Mutating a nanobody against a DUF3088 protein

An arginine stands out on one strand of the target, a DUF3088 domain-containing protein from Novispirillum itersonii: it carries a positive charge at a site rich in acidic residues. The binder is a nanobody whose CDR3 loop runs alongside that strand.

Target sequence: MARDILYLLHPAFASETGVRQFCPDCMIVEGLLATVPGLREGLDIRYVDFPRPRQAIVDFVGPEKQGCPLLIRDTPQGRTVTEDMTEILTCLVHAHGVPAARGRVVL

Starting nanobody: EVQLVESGGGLVQAGGSLRLSCAASGFTSSILTTTWYRQAPGKEREWVAAISKDGTLRYADSVKGRFTISRDNSKNTVYLQMNSLKPEDTAVYYCNVALPLRGSTLIQYWGQGTQVTVSS

Structure prediction before any mutation:
């Protein structure tokens, strides 16, 4: 059974205008990866560059969702692809040993 | 239950043509995108061509000008017309459909695959 896949932007990148930026939601995930034992090993973490099209994502799951963080899960009913941070955090808490998120709904 | 059935694969000589079909059934929402993938022995699955709900067509560089994707909505069927086939096109071809699941989340389903073999 394949590990859940999580695409992230590199921690620091240049925007389309050359400005150095970070993705806040990706940094939440990086913080969890750095602090929750075993989390990085339990996930398939993949990094992409900022500019679109994000070809690694497009080649793997098509062009419909390219936002990061992007969670891809194989289930008996099919492969789910989501940019929804609530759903991503919910998966990390319930399936990957991450503590409950203070101040965010986890379903 | 969503089901996808690929057909139309087979053995063909280089330079020949095949037409693959992907028939979809069992869905309650509109298909967002139908995509053909292929996987050659010992290689990773790669994206080939897609047709979106709005009719937008996309092709991998390796097949542009040779393959054409099309759709017959009355039959819920997507076709891949493959012309000027090369031995490098030999693979199992898989159909994939993406449907909305909730919010910004989609779900994808795979067919069983159909073998295409191009002899030199």
């Amino acid at each position: 059974m394949a590990r859940d896949i999580l695409y992230l932007l590199h921690p620091a990148f240049a925007s389309e205008t050359g400005v150095r930026q970070f993705c806040p939601d990706c940094m939440i995930v990086e913080g969890l990866l750095a602090t929750v034992p075993g989390l990085r090993e339990g996930l398939d973490i993949r990094y992409v560059d900022f500019p679109r099209p994000r070809q690694a994502i497009v080649d793997f799951v098509g062009p419909e969702k390219q936002g990061c963080p992007l969670l891809i899960r194989d289930t008996p009913q099919g492969r789910t692809v989501t940019e929804d941070m609530t759903e991503i955090l919910t998966c990390l808490v319930h399936a990957h040993g991450v503590p409950a998120a203070r101040g965010r709904v986890v379903l | 239950e969503v089901q996808l059935v690929e057909s139309g694969g087979g053995l063909v000589q280089a330079g020949g043509s095949l037409r693959l079909s992907c028939a979809a059934s069992g869905f309650t929402s509109s298909i967002l995108t139908t995509t053909w993938y292929r996987q050659a022995p010992g290689k990773e699955r790669e994206w080939v061509a897609a047709i979106s709900k709005d009719g937008t067509l996309r092709y991998a560089d390796s097949v542009k000008g040779r393959f054409t994707i099309s759709r017959d909505n009355s039959k819920n069927t997507v076709y891949l017309q493959m012309n000027s086939l090369k031995p490098e096109d030999t693979a199992v071809y898989y159909c994939n459909v993406a449907l909305p699941l909730r919010g910004s989340t989609l779900i994808q389903y795979w067919g069983q695959g159909t073998q295409v073999t191009v002899s030199s």

The arginine is Arg79. Its backbone pairs with that of binder Gln108, while target Val81 pairs likewise with binder Leu106. All structures here are modelled, and every verdict on binding comes from a prediction rather than a measurement. Each mutant is made from the running best, initially the starting nanobody, and compared with it.

The first mutation is serine 104 to lysine, in CDR3, where the serine's backbone hydrogen-bonds to target Lys65. The predicted effect is positive, and the lysine is kept. Its backbone now bonds to target Thr82 and Glu83, and it lies against Glu83 and Asp84. A positive side chain plausibly suits this acidic loop, although no salt bridge appears.

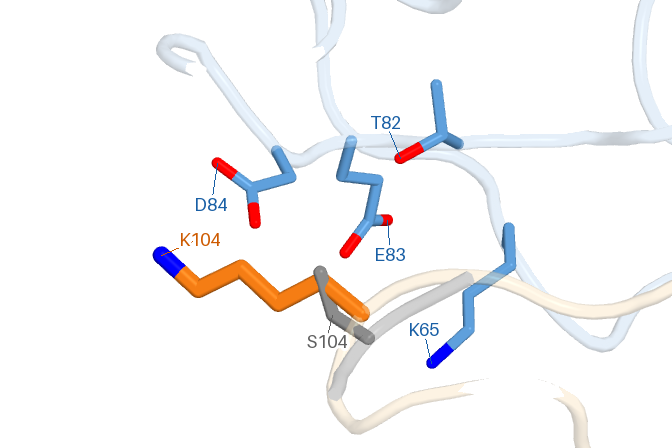
Serine 104 (gray) to lysine (orange), with target Lys65, Thr82, Glu83 and Asp84 in blue. Here and below, any dashes link polar atoms that lie close in one sampled model; the text follows the consensus of the predictions, so the two can differ.

Threonine 105 to isoleucine replaces a residue that hydrogen-bonds to target Thr82 and Glu87. This mutant ranks far lower. Isoleucine touches both, along with target Thr80, but has no hydroxyl to bond with them, and binder Arg102 loses its salt bridge to Glu87. Covering polar groups without satisfying them is the likely cost.

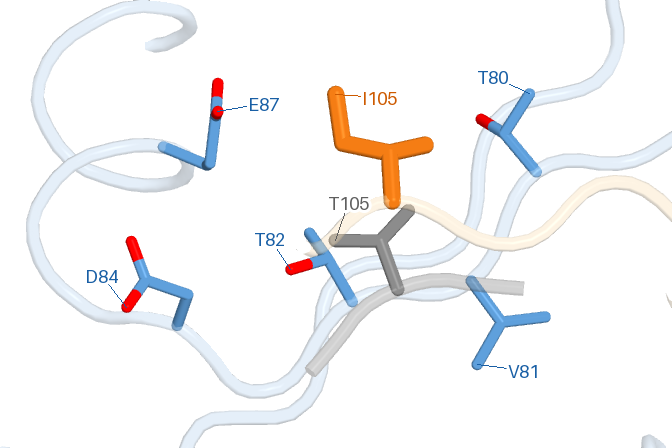
Threonine 105 to isoleucine, beside target Thr80, Thr82 and Glu87.

Next, threonine 33 to serine in CDR1 accompanies leucine 106 to threonine. Binder Thr33 touches and hydrogen-bonds to target Glu64, while Leu106 rests against target Glu64, Lys65 and Val81. The pair brings a predicted gain and is carried forward. Ser33 keeps the hydrogen bond, and Thr106 keeps the Lys65 contact and the pairing with Val81. Smaller, more polar residues may suit this charged loop, but neither mutation can be credited alone.

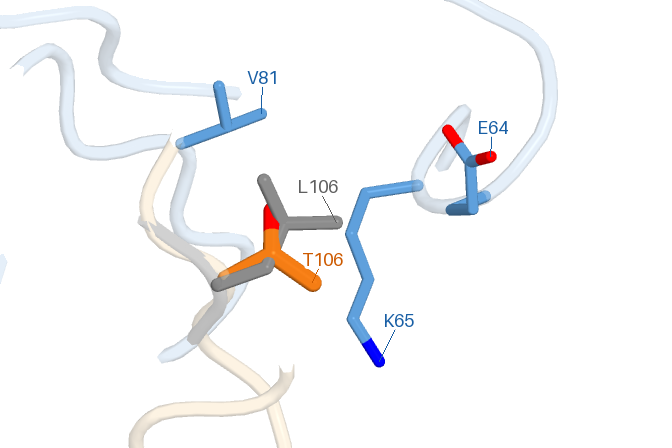
Leucine 106 to threonine, near target Glu64, Lys65 and Val81.

Threonine 106 to histidine alters the same position, which touches target Lys65 and pairs with Val81. The result is a large predicted loss. Histidine preserves both contacts, although binder Gly103 loses a backbone hydrogen bond to Lys65. The contacts explain little of so large a drop; perhaps the ring fits awkwardly.

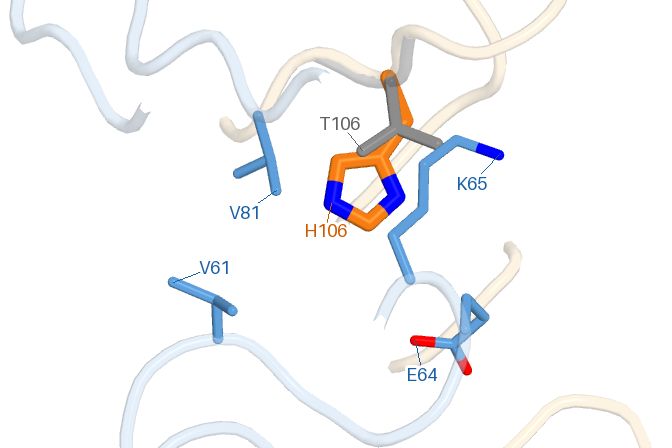
Threonine 106 to histidine, with target Val61, Glu64, Lys65 and Val81.

Another mutant combines lysine 104 to asparagine with threonine 106 to tryptophan. The lysine engages target Thr82, Glu83 and Asp84, and the threonine meets target Lys65 and Val81. It underperforms badly in silico. Asn104 trades the acidic loop for a backbone bond to Lys65, Trp106 spreads onto target Glu64, and binder Gly103 again loses its bond. Either mutation could be responsible, though the result echoes the histidine ring at 106.

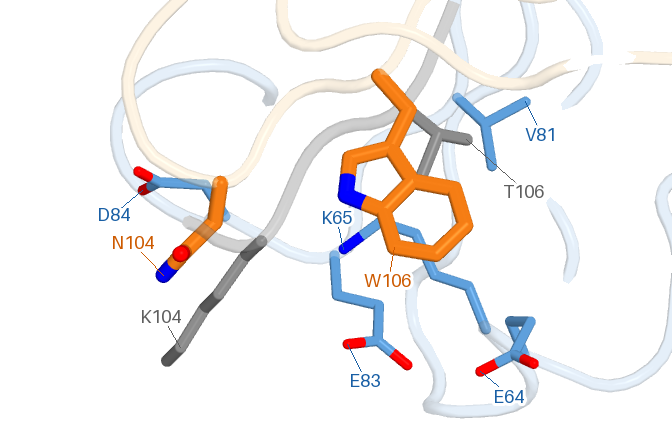
Lysine 104 to asparagine and threonine 106 to tryptophan, near target Glu64, Lys65, Glu83 and Asp84.

Arginine 102 to serine is paired with threonine 105 to isoleucine. The arginine forms a salt bridge with target Glu87, and the threonine bonds to target Thr82 and Glu87. The combination is computed to be strongly unfavorable. Ser102 finds no lasting contact, and Ile105 again touches without bonding. Given its earlier showing, the isoleucine could be enough to explain the loss.

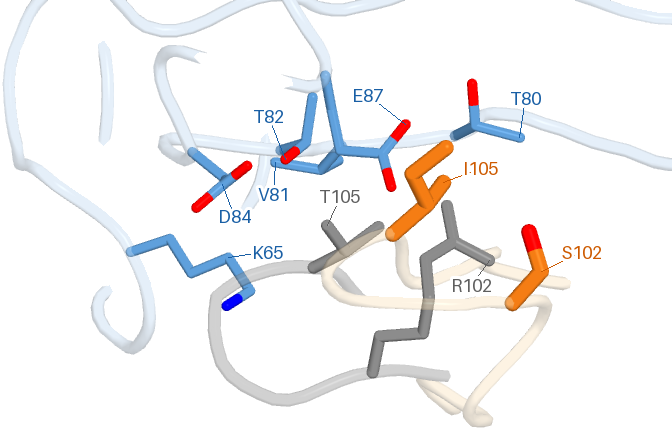
Arginine 102 to serine and threonine 105 to isoleucine, with target Thr82, Asp84 and Glu87.

Leucine 101 to threonine comes with threonine 106 to tyrosine. The leucine only grazes target Thr80, whereas Thr106 contacts target Lys65 and Val81. The predicted effect is strongly negative. The complex cannot be modelled reliably, so the new contacts are unknown. Another ring at 106 is a reasonable suspect, but the mutation at 101 may contribute.

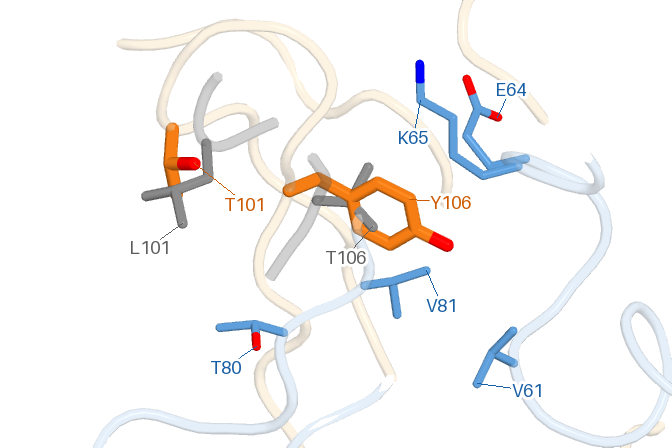
Leucine 101 to threonine and threonine 106 to tyrosine, near target Lys65, Thr80 and Val81.

Further along CDR3, isoleucine 107 to phenylalanine joins glutamine 108 to glutamate. The isoleucine lies on target Gly78 and Thr80; the glutamine hydrogen-bonds to target Arg79 and the backbone of Val61. This mutant outperforms the running best in silico and replaces it. Phe107 covers the target from Gln77 to Thr80, and Glu108 keeps the backbone pairing while forming a salt bridge with Arg79. Binder framework residue Tyr37 shifts its bonding from target Phe60 to Val61 and Arg79, although binder Ser33 loses its bond to target Glu64. Broader packing and matched charges probably help, in unknown shares.

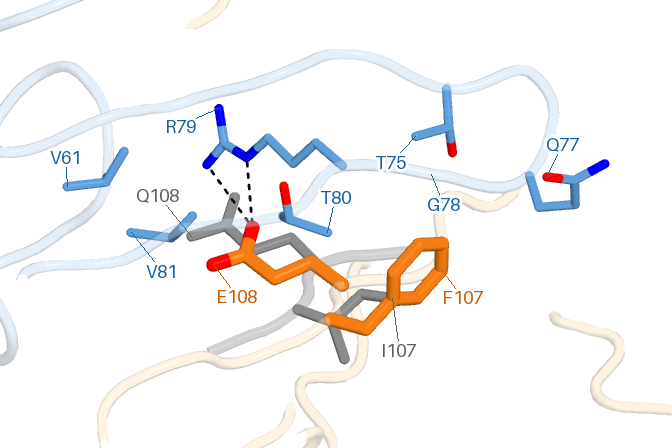
Isoleucine 107 to phenylalanine and glutamine 108 to glutamate, along target Gln77, Gly78, Arg79 and Thr80.

Leucine 101 to tyrosine and threonine 106 to valine revisit the faint contact with target Thr80 and the position beside target Lys65 and Val81. The mutant ranks lower. Tyr101 settles against Thr80 and Val106 keeps threonine's contacts, but binder Thr105 loses its hydrogen bond to target Glu87. Valine resembles threonine in shape, so the missing hydroxyl may matter, or the tyrosine may nudge the loop.

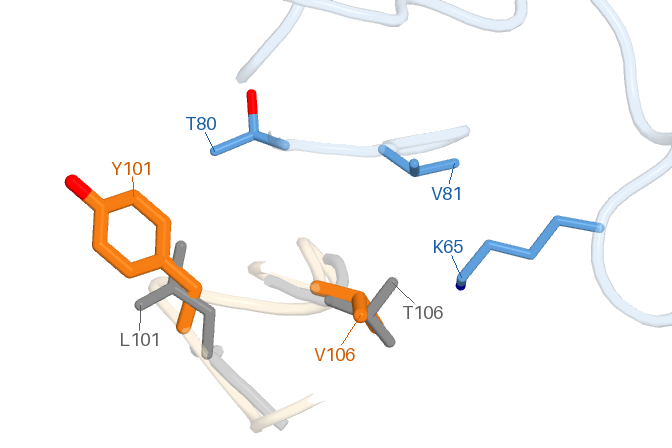
Leucine 101 to tyrosine and threonine 106 to valine, with target Lys65, Thr80 and Val81.

Arginine 58 to tyrosine, in CDR2, is tested with threonine 105 to tyrosine. The arginine just brushes target Pro63 and Glu64, while the threonine bonds to target Thr82 and Glu87. A large predicted loss follows, and the nanobody's placement becomes uncertain. Tyrosine at 105 probably holds its hydroxyl too far out to substitute for threonine's, though that mutation is not isolated.

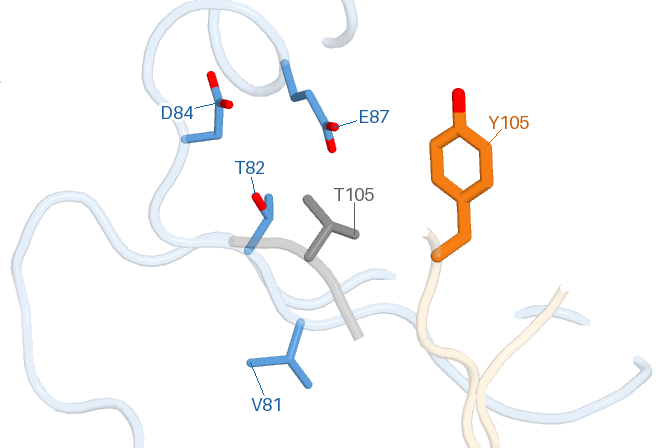
Threonine 105 to tyrosine, laid onto the earlier design's pose beside target Thr82, Asp84 and Glu87.

Arginine 102 to phenylalanine and tyrosine 109 to arginine come next. Arg102 touches and forms a salt bridge with target Glu87; Tyr109 hardly reaches target Gln77 and Gly78. Together the mutations are computed to be highly unfavorable. No trustworthy arrangement of the complex emerges, so contacts cannot tell us which one does the damage.

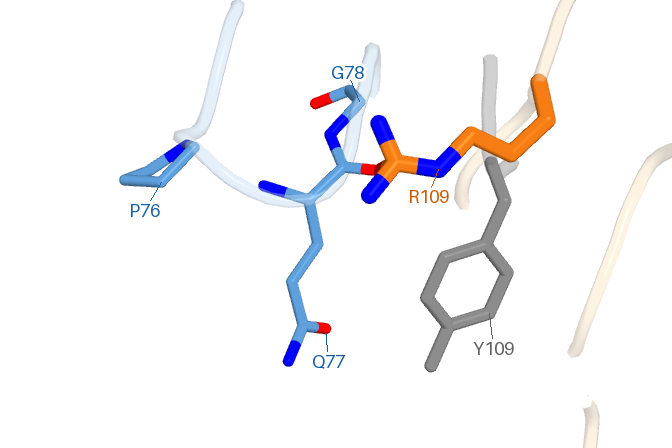
Tyrosine 109 to arginine, near target Pro76, Gln77 and Gly78.

Lysine 104 to histidine is combined with glutamate 108 to threonine. In the running best, the lysine now has just a backbone bond to target Lys65, while the glutamate holds target Arg79 by both backbone and charge. This mutant ranks far lower, with no dependable structure to inspect. Threonine cannot form the salt bridge and histidine is mostly neutral, so either lost charge might matter.

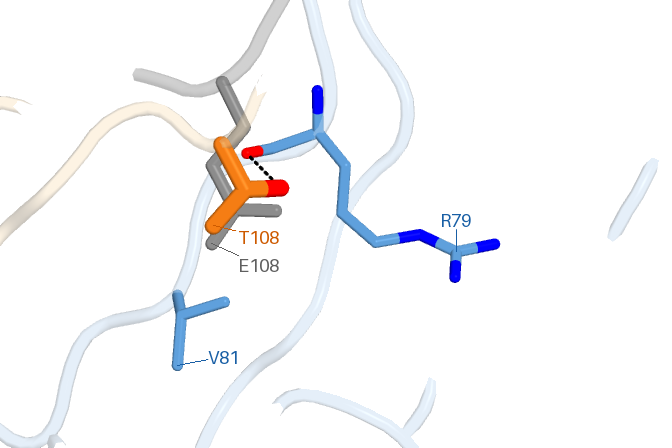
Glutamate 108 to threonine, beside target Arg79 and Val81.

Arginine 102 to asparagine and phenylalanine 107 to tryptophan alter the salt bridge to target Glu87 and the ring spanning target Gln77 to Thr80. The predicted effect is negative. Asn102 only skims target Asp84 and Glu87, and Trp107, despite its size, loses contact with target Arg79. A poorer ring fit and the missing bridge are both candidate explanations.

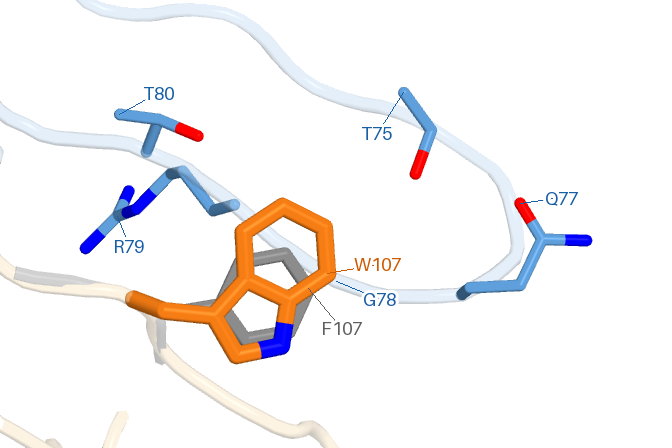
Phenylalanine 107 to tryptophan, with target Gln77, Gly78, Arg79 and Thr80.

Glutamate 108 to tryptophan changes only the residue that pairs with target Arg79 and offsets its charge. The mutant underperforms in silico. Tryptophan retains the backbone pairing and rests against the arginine, but the salt bridge disappears and binder Tyr37 lets go of target Val61. New contacts between binder Trp110 and target Gln77 do not compensate, suggesting that negative charge serves better here than bulk.

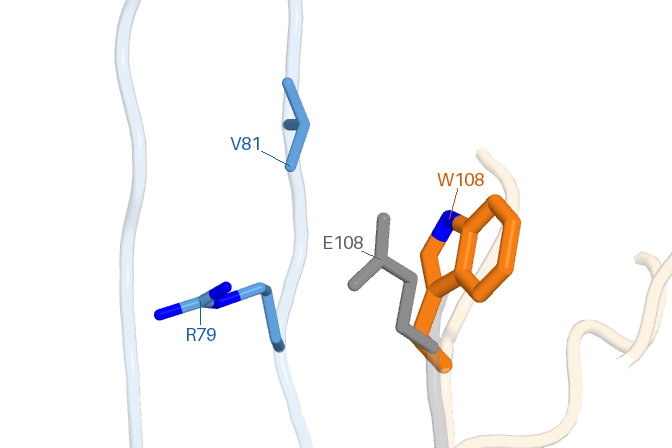
Glutamate 108 to tryptophan, next to target Arg79 and Val81.

Arginine 102 to serine now appears alone, replacing the salt-bridge partner of target Glu87. The ranking is essentially unchanged, and the arginine stays. Serine scarcely reaches Glu87, but binder Lys104 regains contacts with target Thr82, Glu83 and Asp84. The bridge seems dispensable, or is offset by that shift. This points toward isoleucine 105, and less directly tryptophan 107, in the earlier paired losses.

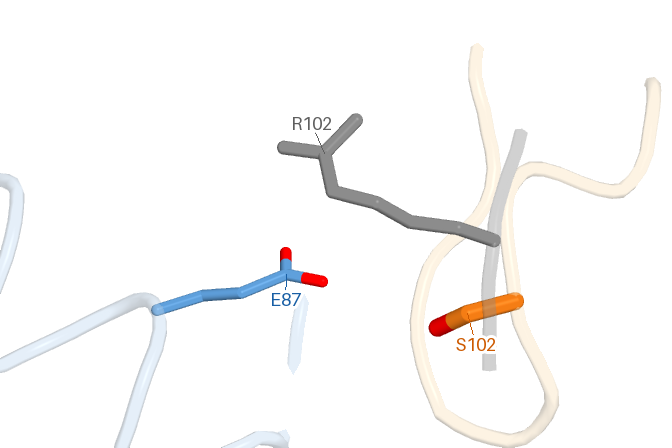
Arginine 102 to serine, with target Glu87.

Phenylalanine 107 to proline is coupled with tyrosine 109 to phenylalanine. Phe107 covers target Gln77 to Thr80, while Tyr109 lightly touches target Gln77 and Gly78. The predicted loss is large, and the binding geometry is left unresolved. Proline removes the aromatic surface and constrains the backbone between residues that pair with the target strand, which could disrupt that pairing.

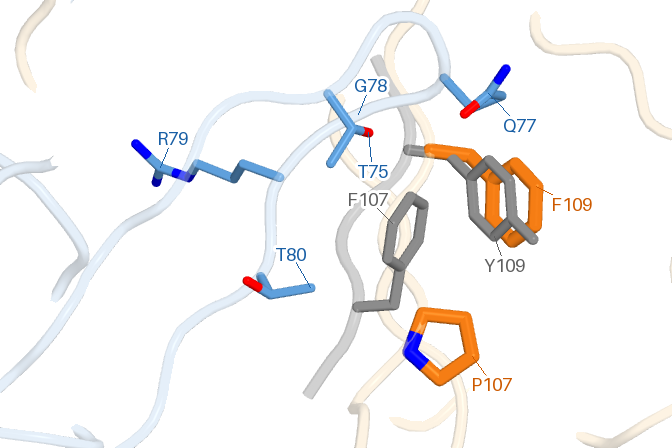
Phenylalanine 107 to proline and tyrosine 109 to phenylalanine, laid onto the earlier design's pose along target Gln77 to Thr80.

Tyrosine 109 to phenylalanine, by itself, removes a hydroxyl from the residue skirting target Gln77 and Gly78. The predicted effect is neutral, so the tyrosine remains. Phenylalanine makes the same marginal contact, and binder Trp110 gains a backbone bond to Gln77 without evident benefit. Proline is therefore the likely cause of the preceding loss.

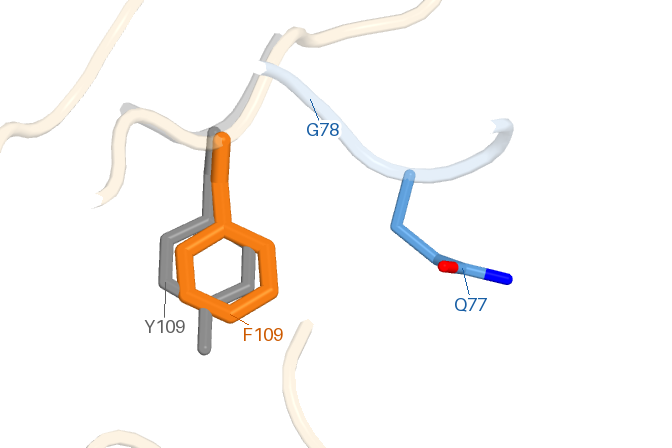
Tyrosine 109 to phenylalanine, near target Gln77 and Gly78.

The best design overall carries threonine 33 to serine, serine 104 to lysine, leucine 106 to threonine, isoleucine 107 to phenylalanine and glutamine 108 to glutamate. It ranks far higher than the starting nanobody, and its interface is predicted with confidence.

Final nanobody: EVQLVESGGGLVQAGGSLRLSCAASGFTSSILSTTWYRQAPGKEREWVAAISKDGTLRYADSVKGRFTISRDNSKNTVYLQMNSLKPEDTAVYYCNVALPLRGKTTFEYWGQGTQVTVSS

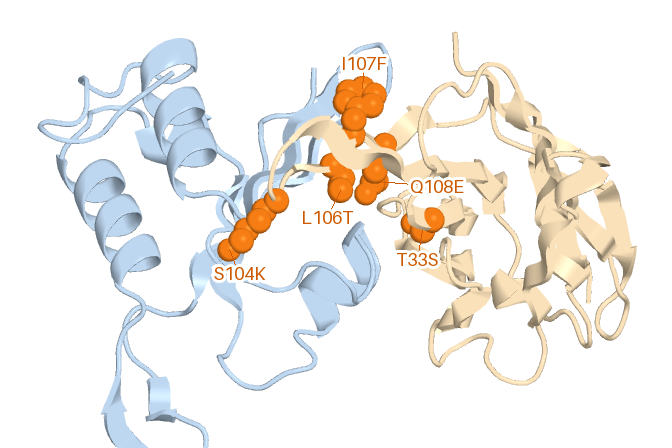
The final complex, with the target in pale blue, the binder in pale orange and side chains that differ from the start as orange spheres.

The predictions favor a binder whose residues 105 to 108 follow the target strand, with backbone pairing to Val81 and Arg79. The framework supports this arrangement: binder Tyr37 bonds to target Val61 and Arg79, binder Glu44 forms a salt bridge with target Arg46, binder Trp47 meets target Asp59, Gly62 and Pro63, and binder Trp110 lies on target Gly78 and Arg79.

Among side chains, the predictions favor lysine at 104 near the acidic loop, threonine at 105 to hydrogen-bond with target Thr82 and Glu87, and a small polar residue at 106. They also favor phenylalanine at 107, on evidence from paired mutations only, and glutamate at 108 opposite target Arg79. Position 102 tolerates serine and 109 tolerates phenylalanine, though neither should be assumed to accept everything. The changes to avoid are hydrophobic or bulky replacements at 105, rings at 106, proline at 107 and loss of the negative charge at 108.